Substitutions in a minibinder against a STAS domain protein

A helical valine, flanked in the sequence by an aspartate and a threonine, sat at the heart of the site on the target, a STAS domain-containing protein from Nitrobacteraceae. Facing it was an 83-residue minibinder. All structures and effects described here came from computation, not from experiment.

Target sequence: MVSEYPKSKEAVKLPADCSIAAIREVHEMVRDAFVQRAALEIDGSSVDKADVTAIQLLISTAKTGREQGRAVALTDPSEVLRNAIRRAGFAGDAAVDRHFTHKTDGV

Starting binder: SLDNIPVRVRGSMKILSAEERRMVELLPQDVARPLEENPGNTRVSVTFTFDGPEGPKRRKWVTVTVERDEDGNYTAVILVERN

Structure prediction before any mutation:
């Protein structure tokens, strides 16, 4: 596998279990990363168990970032995470994009 | 079995956005799942926060408590509060 893949990909990687059983630990991880960075990138590729508690955490983080002028992005969501997002009432990936700030080149 | 849990609400859902309300309405099912997976447990309570535009100063708190009675019937109480 690549050892020199782009550094921005190494933000915060969500664990496999983001369901209610694990959400306290996930919340702590995301919060710690959020307060330590001017911009937060959340990698959802490893998630293989999720429920609405994970979606609430992600949306709440994005809203806080928007209100504080800090970029929050969700990248590469797994199929499981996508299904949880749809179940929570968000239509497809475009709905997720509405809540997350994408990096821009200055505007 | 978890599809139609009777829910009582304390406080006002109106302080939540439509998206937040939609998520909160799904919480009883997800909060109850540990009770299905662990028959010895009959009650679970979890608190969630929804931050407002000013962050922690305008925080909204949602506590979901789910109980299972002796007959296996679930009930849920959702408490909605704001600082």
């Amino acid at each position: 596998m690549v050892s020199e893949y782009p550094k921005s990909k190494e933000a915060v990687k969500l664990p496999a279990d983001c369901s209610i059983a694990a959400i306290r630990e996930v919340h702590e991880m995301v919060r710690d990363a959020f307060v330590q960075r001017a911009a937060l990138e959340i990698d959802g590729s490893s998630v293989d168990k999720a429920d609405v508690t994970a979606i609430q955490l992600l949306i709440s983080t994005a809203k806080t970032g928007r209100e504080q002028g800090r970029a929050v992005a969700l990248t590469d969501p797994s199929e499981v995470l996508r299904n949880a997002i749809r179940r929570a009432g968000f239509a497809g990936d475009a709905a997720v994009d509405r809540h997350f700030t994408h990096k821009t080149d200055g505007v | 079995s978890l599809d139609n849990i009777p829910v009582r609400v304390r406080g006002s859902m109106k302080i939540l956005s439509a998206e937040e309300r939609r998520m909160v309405e799904l919480l009883p099912q997800d909060v109850a799942r540990p009770l299905e997976e662990n028959p010895g447990n009959t009650r679970v309570s979890v608190t969630f926060t929804f931050d407002g535009p000013e962050g922690p100063k305008r925080r909204k708190w949602v506590t979901v408590t789910v109980e299972r009675d002796e007959d296996g019937n679930y009930t849920a109480v959702i408490l909605v509060e704001r600082n």

That valine, target V52, lay against M23, L26, L27 and D30 of the binder's first helix. Binder V31 and P34 met target I20, while the binder's second strand ran past target T53 and Q56. Each design below made substitutions in the parent, meaning the best binder up to that point, and was compared with it.

The first design changed L to Y at position 26 and F to I at position 50, and was predicted to diminish binding. In the parent, helical L26 nestled against target V52, R87 and A88, and loop residue F50 leaned on target Q56. Tyrosine may have been too bulky for the leucine's space, but the variant could not be placed reliably, and either substitution could have been responsible.

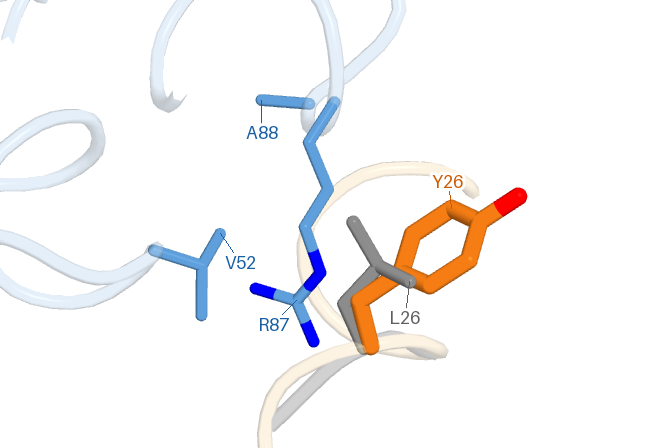
L to Y at position 26 is overlaid on the parent's pose near target V52, R87 and A88, with the old side chain gray, the new one orange and target residues blue. Dashes in these pictures mark polar contacts in a single prediction; the description keeps to bonds found in a majority of the models.

Changing E to P at position 37 and F to N at position 50 also diminished predicted binding. Binder E37 had only grazed target K49, and the new contacts were uncertain. Proline can disrupt a helix, and asparagine offers target Q56 less packing surface than phenylalanine, so both were plausible causes.

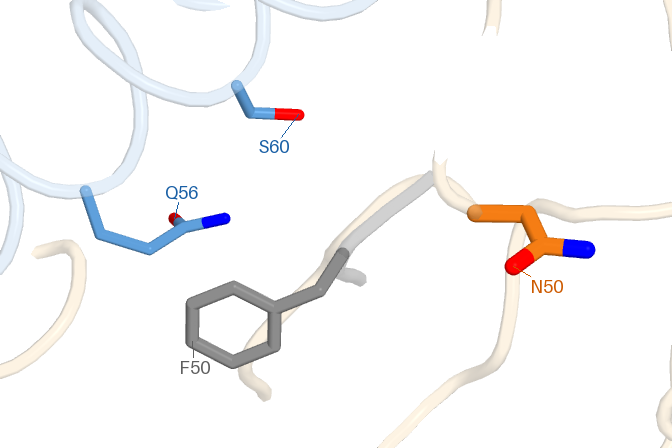
F to N at position 50 is superimposed on the parent's pose beside target Q56 and S60.

With M to I at position 23 and L to Q at position 26, binding was again predicted to diminish. Binder M23 had rested on target V52, I55 and Q56. No dependable arrangement emerged, perhaps because a branched isoleucine and a polar glutamine fitted this largely hydrophobic patch less well.

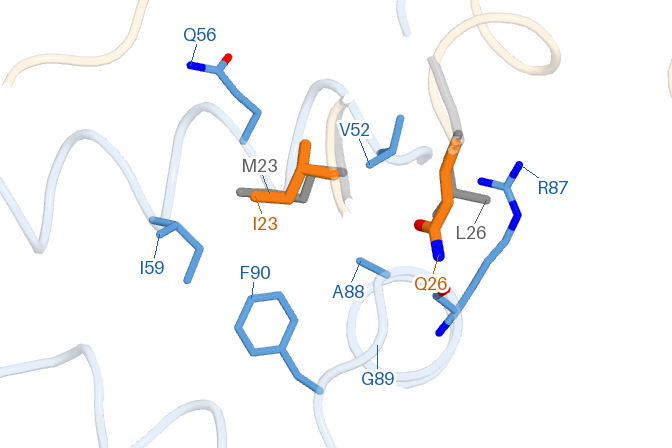
M to I at position 23 and L to Q at position 26 appear on the parent's pose with target V52, Q56, R87 and A88.

The next design paired E to H at position 19 with R to Q at position 22, and predicted binding diminished. In the parent's first helix, E19 formed a salt bridge with target R98, hydrogen-bonded to H99 and lay against F90, whereas binder R22 merely brushed target A88 and G89. Losing the salt bridge could explain the result, though the substitutions were not separated and the variant's placement was unclear.

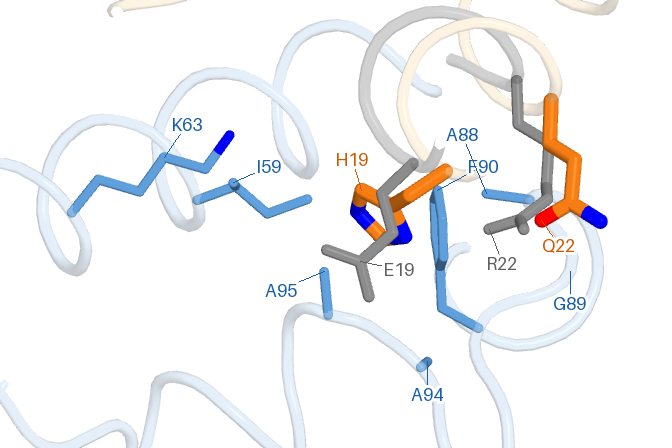
E to H at position 19 and R to Q at position 22 are shown with target K63, A88, G89 and F90.

T to F at position 49, on its own, was predicted to boost binding greatly. This second-strand residue made a backbone hydrogen bond to target Q56 both before and after, so its contacts did not explain the gain. The design became the parent, carrying F49 forward.

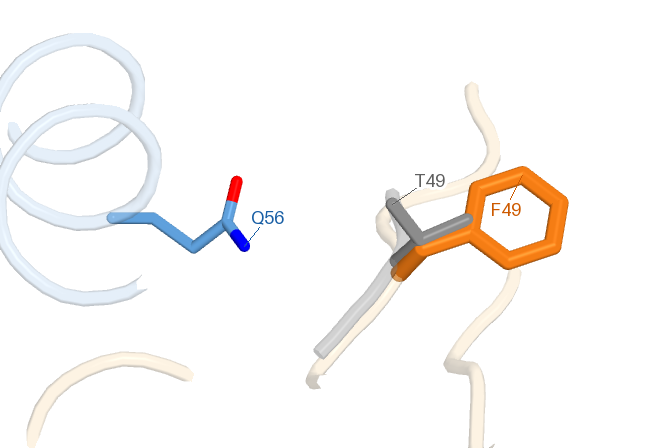
T to F at position 49 is shown beside target Q56.

Changing R to E at position 33 sharply diminished predicted binding. In the binder's first helix, R33 had sat near the similarly charged target R87, so a reversal might have seemed helpful. However, binder D30 and target D51 already placed negative charge in this region, and another acid may have added repulsion. Without a trustworthy model of the complex, that remained an inference.

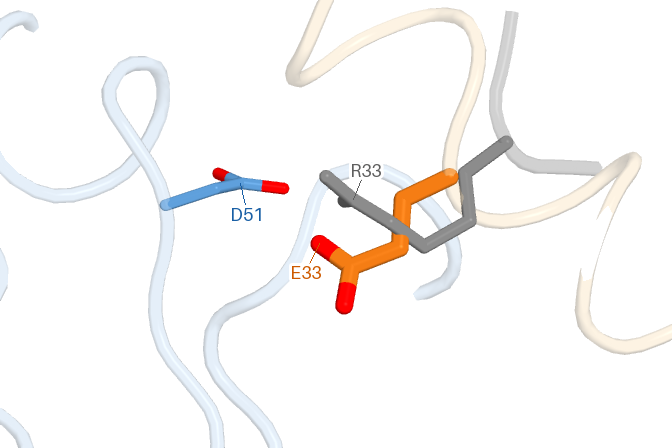
R to E at position 33 is shown near target D51.

R to E at position 22 was likewise predicted to diminish binding greatly. The arginine's light touch on target A88 and G89 hardly accounted for this, and the glutamate's contacts could not be established. An acid may be poorly suited to the backbone carbonyls and D93 along that stretch of the target.

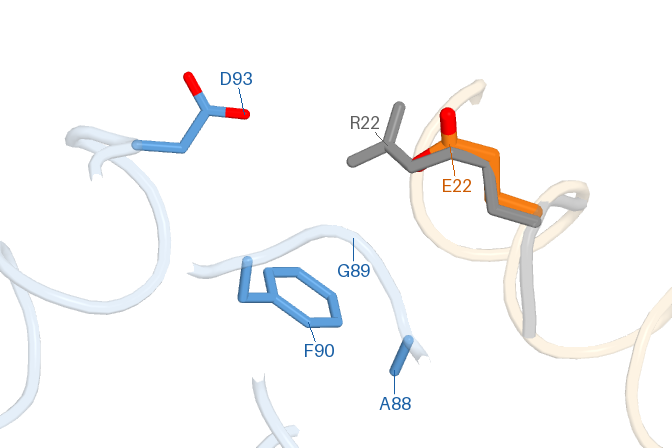
R to E at position 22 is overlaid on the parent's pose by target A88, G89, F90 and D93.

Combining M to E at position 23 with F to P at position 50 diminished predicted binding severely. Binder M23 had been surrounded by target V52, I55, Q56 and F90, where burying a charge would probably be costly. Proline also removed the ring that met target Q56 and may have distorted the binder's loop. The variant found no convincing position on the target.

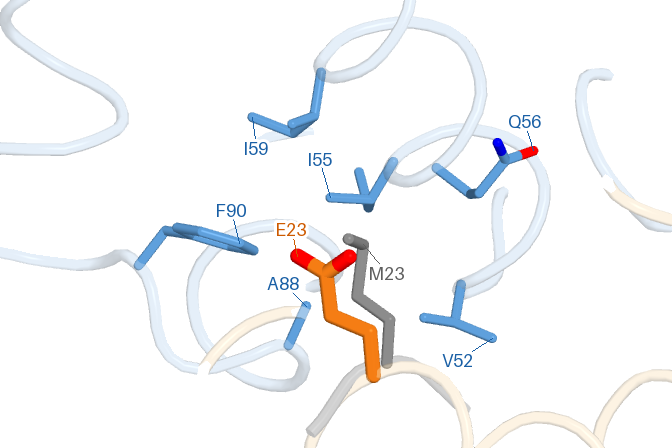
M to E at position 23 is laid onto the parent's pose among target V52, I55, Q56 and F90.

For E to Q at position 20, the prediction was greatly diminished binding. Helical E20 had formed a salt bridge with target K63, and glutamine keeps roughly the shape while dropping the charge. The new contacts were unresolved, but the result suggested that the charge mattered in this parent.

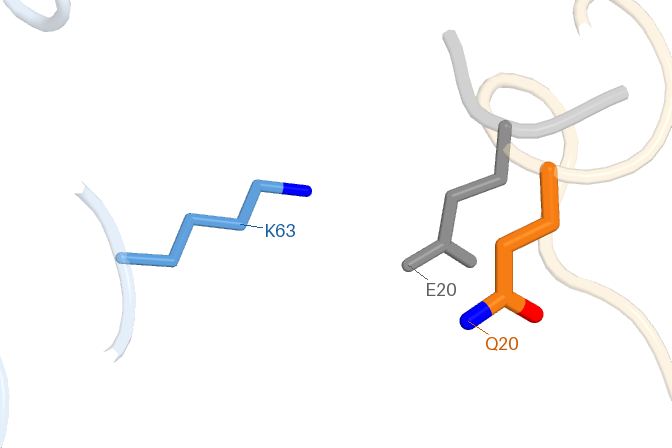
E to Q at position 20 is shown with target K63.

A design with V to I at position 31 and K to R at position 60 was predicted to boost binding. Helical V31 had only skimmed target I20 in the parent, whereas the larger isoleucine packed against it. Position 60, in the binder's third strand, had no lasting target contact with either side chain. Fuller hydrophobic packing was thus a likely explanation, although neither substitution was tested alone.

Elsewhere, binder R22 gained a hydrogen bond to the backbone of target R87 and settled against A88, and binder F48 reached target V52. Binder M23 lost its packing with target I55, as did binder F50 with target Q56. The bridge from binder E20 to target K63 also disappeared, so it was evidently not indispensable. This design became the parent, adding I31 and R60 to F49.

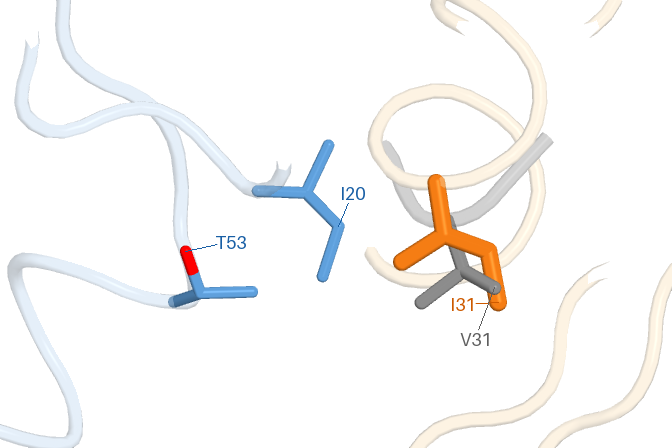
V to I at position 31 is shown next to target I20 and T53.

L to Y at position 27 strongly diminished predicted binding. The helical leucine had sat directly against target V52. The tyrosine variant could not be positioned with confidence, possibly because its larger ring held the helix away from the target.

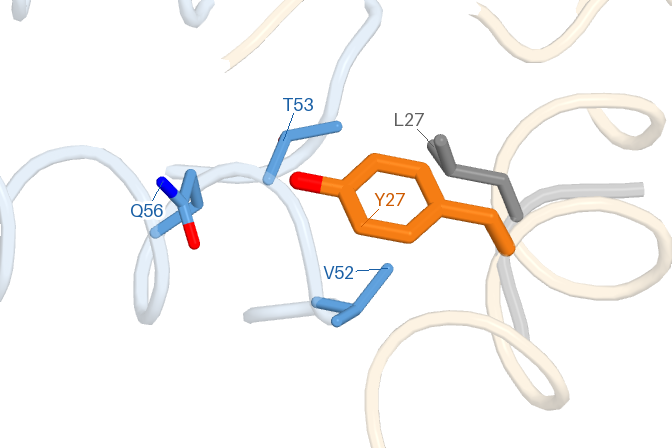
L to Y at position 27 is shown facing target V52, T53 and Q56.

Together, L to Y at position 26 and I to F at position 31 were predicted to diminish binding by a wide margin. Binder L26 had fitted against target V52, R87 and A88, and binder I31 against target I20. Rigid rings may have overfilled either spot, but no reliable structure showed which.

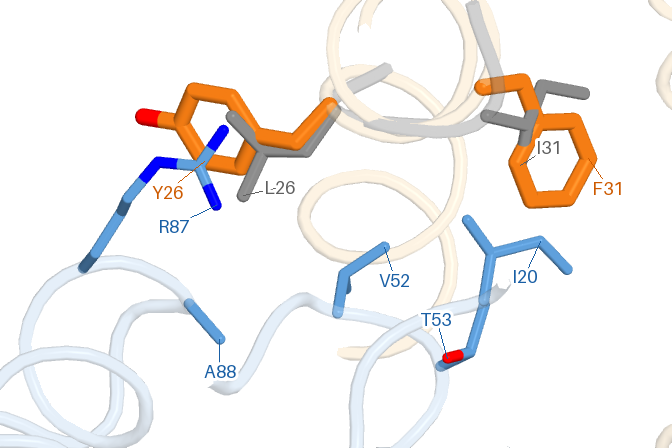
L to Y at position 26 and I to F at position 31 are overlaid on the parent's pose with target I20, V52, R87 and A88.

Changing M to L at position 23 and V to D at position 77 greatly diminished predicted binding. Leucine stayed on target V52 but traded Q56 for I55. Binder F48 also left target V52, and binder F49 lost its backbone hydrogen bond to target Q56. Position 77, in the fourth strand, made no consistent target contact before or after, so any harm from aspartate may have come through the binder's own fold.

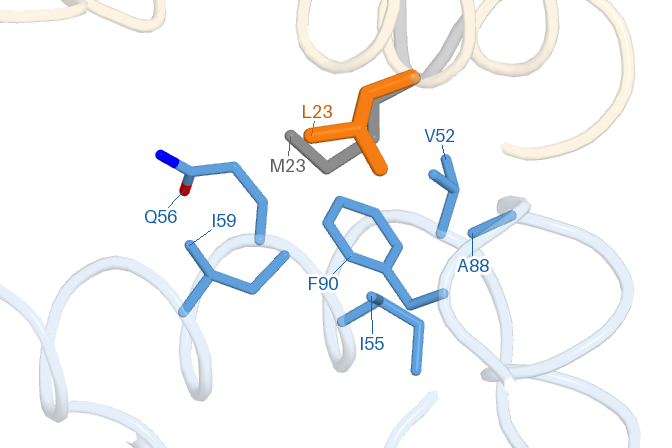
M to L at position 23 is shown amid target V52, I55, Q56 and F90.

When M to L at position 23 came with L to R at position 26, predicted binding again diminished steeply. Both original side chains had covered target V52, and their replacements had no well-defined contacts. Arginine would bring a positive charge onto that nonpolar surface and close to target R87, although its share of the loss was unknown.

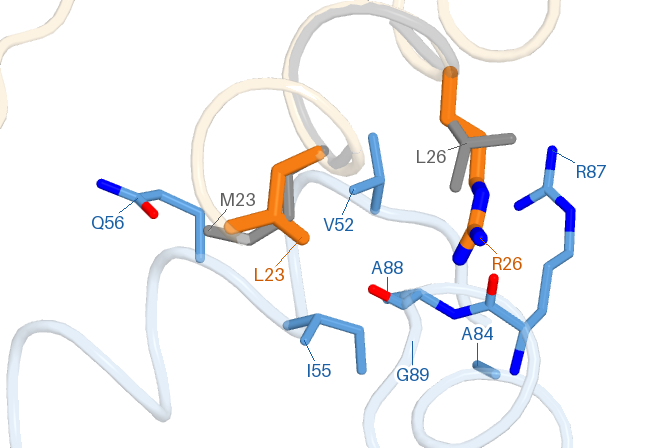
M to L at position 23 and L to R at position 26 are set on the parent's pose near target V52, Q56, R87 and A88.

L to D at position 2 left predicted binding essentially unchanged. Neither side chain in this binder loop engaged the target steadily, and the loss of a hydrogen bond between binder Q29 and target R87 had little apparent cost. The parent was retained.

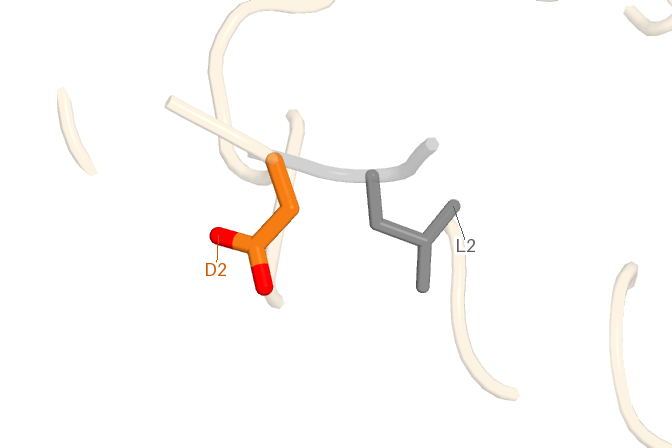
L to D at position 2 is shown with the parent laid onto the new pose and no target residue near enough to draw.

F to Q at position 50 with D to W at position 51 was predicted to diminish binding greatly. In this binder loop, position 50 exchanged a faint contact with target Q56 for faint ones with K63 and E67. Binder D51 had made a backbone hydrogen bond to target K63, despite lying near the acidic E67, whereas tryptophan only brushed target H27, T64 and E67. Binder F48 slipped off target V52 and T53, and binder R22 lost its bond to target R87. These losses apparently outweighed a new salt bridge from binder E19 to target K63 and renewed packing of binder M23 against target I55.

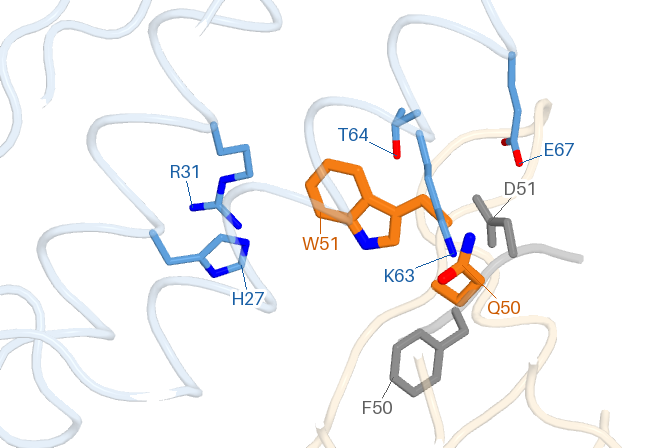
F to Q at position 50 and D to W at position 51 are shown near target H27, K63, T64 and E67, with the parent laid onto the new pose.

Pairing M to L at position 23 with F to M at position 48 diminished predicted binding. The leucine met target V52, I55, Q56 and F90, but the methionine in the second strand kept only target Q56, giving up V52 and T53. The binder shifted, and its R22 lost the hydrogen bond to target R87. The missing ring may have mattered, though its effect was not isolated.

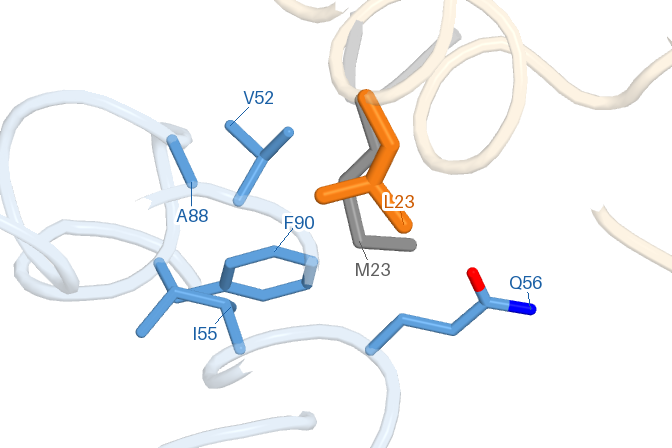
M to L at position 23 is shown with target V52, I55, Q56, A88 and F90.

P to Y at position 34 with F to L at position 50 was predicted to boost binding. Binder P34 had touched target I20, and tyrosine extended that contact to A21, while L50 grazed target Q56 much as F50 had. Binder M23 regained target I55, and binder D30 lost its packing against target V52. Broader coverage of the target loop, or removal of a proline from the helix, could explain the gain, but the leucine may also have contributed. Both substitutions were kept.

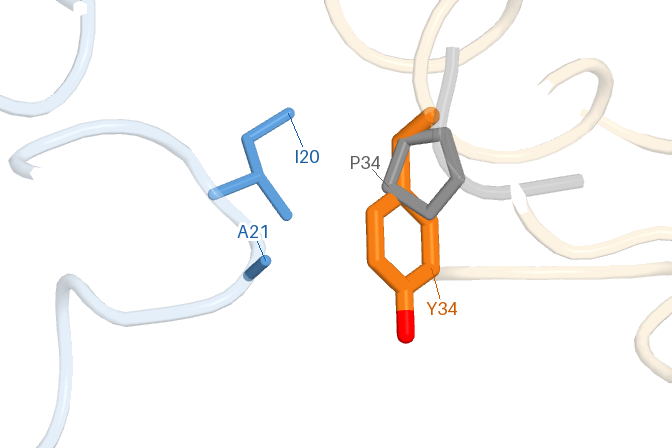
P to Y at position 34 is shown against target I20 and A21.

That design was the best overall and was predicted to bind far better than the starting binder. It carried I31, Y34, F49, L50 and R60.

Final binder: SLDNIPVRVRGSMKILSAEERRMVELLPQDIARYLEENPGNTRVSVTFFLDGPEGPKRRRWVTVTVERDEDGNYTAVILVERN

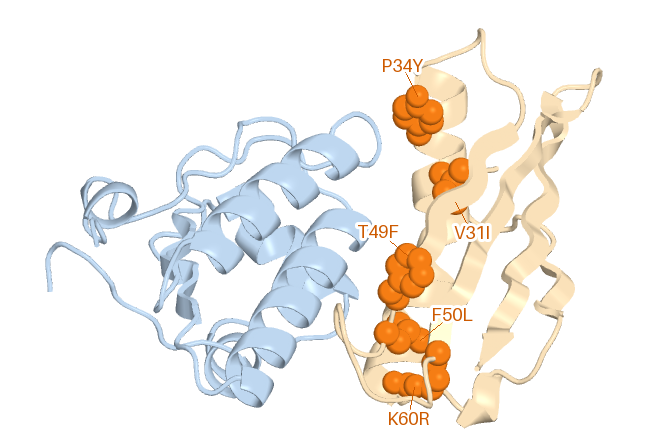
The whole final complex is shown with the target pale blue, the binder pale orange and the side chains that differ from the start as orange spheres.

For this target, the predictions favored a binder helix with nonpolar, nonaromatic M23, L26 and L27 around target V52, supported by the ring of binder F48. Target I20 and A21 accommodated more hydrophobic surface, supplied by binder I31 and Y34. Phenylalanine was strongly favored over threonine at binder position 49, for reasons its contacts did not reveal.

Around that core, the best model paired binder E19 with target R98, binder E37 with target K49, and binder R22, Q29 and D30 with target R87. Binder D30 also hydrogen-bonded to the backbone of target V52. The predictions favored keeping binder E20 and avoiding glutamate at positions 22 and 33 and tyrosine at 27. Less certainly, because those substitutions came in pairs, they disfavored replacing binder M23 or F48, putting aromatic, polar or charged side chains at position 26, and putting phenylalanine at 31.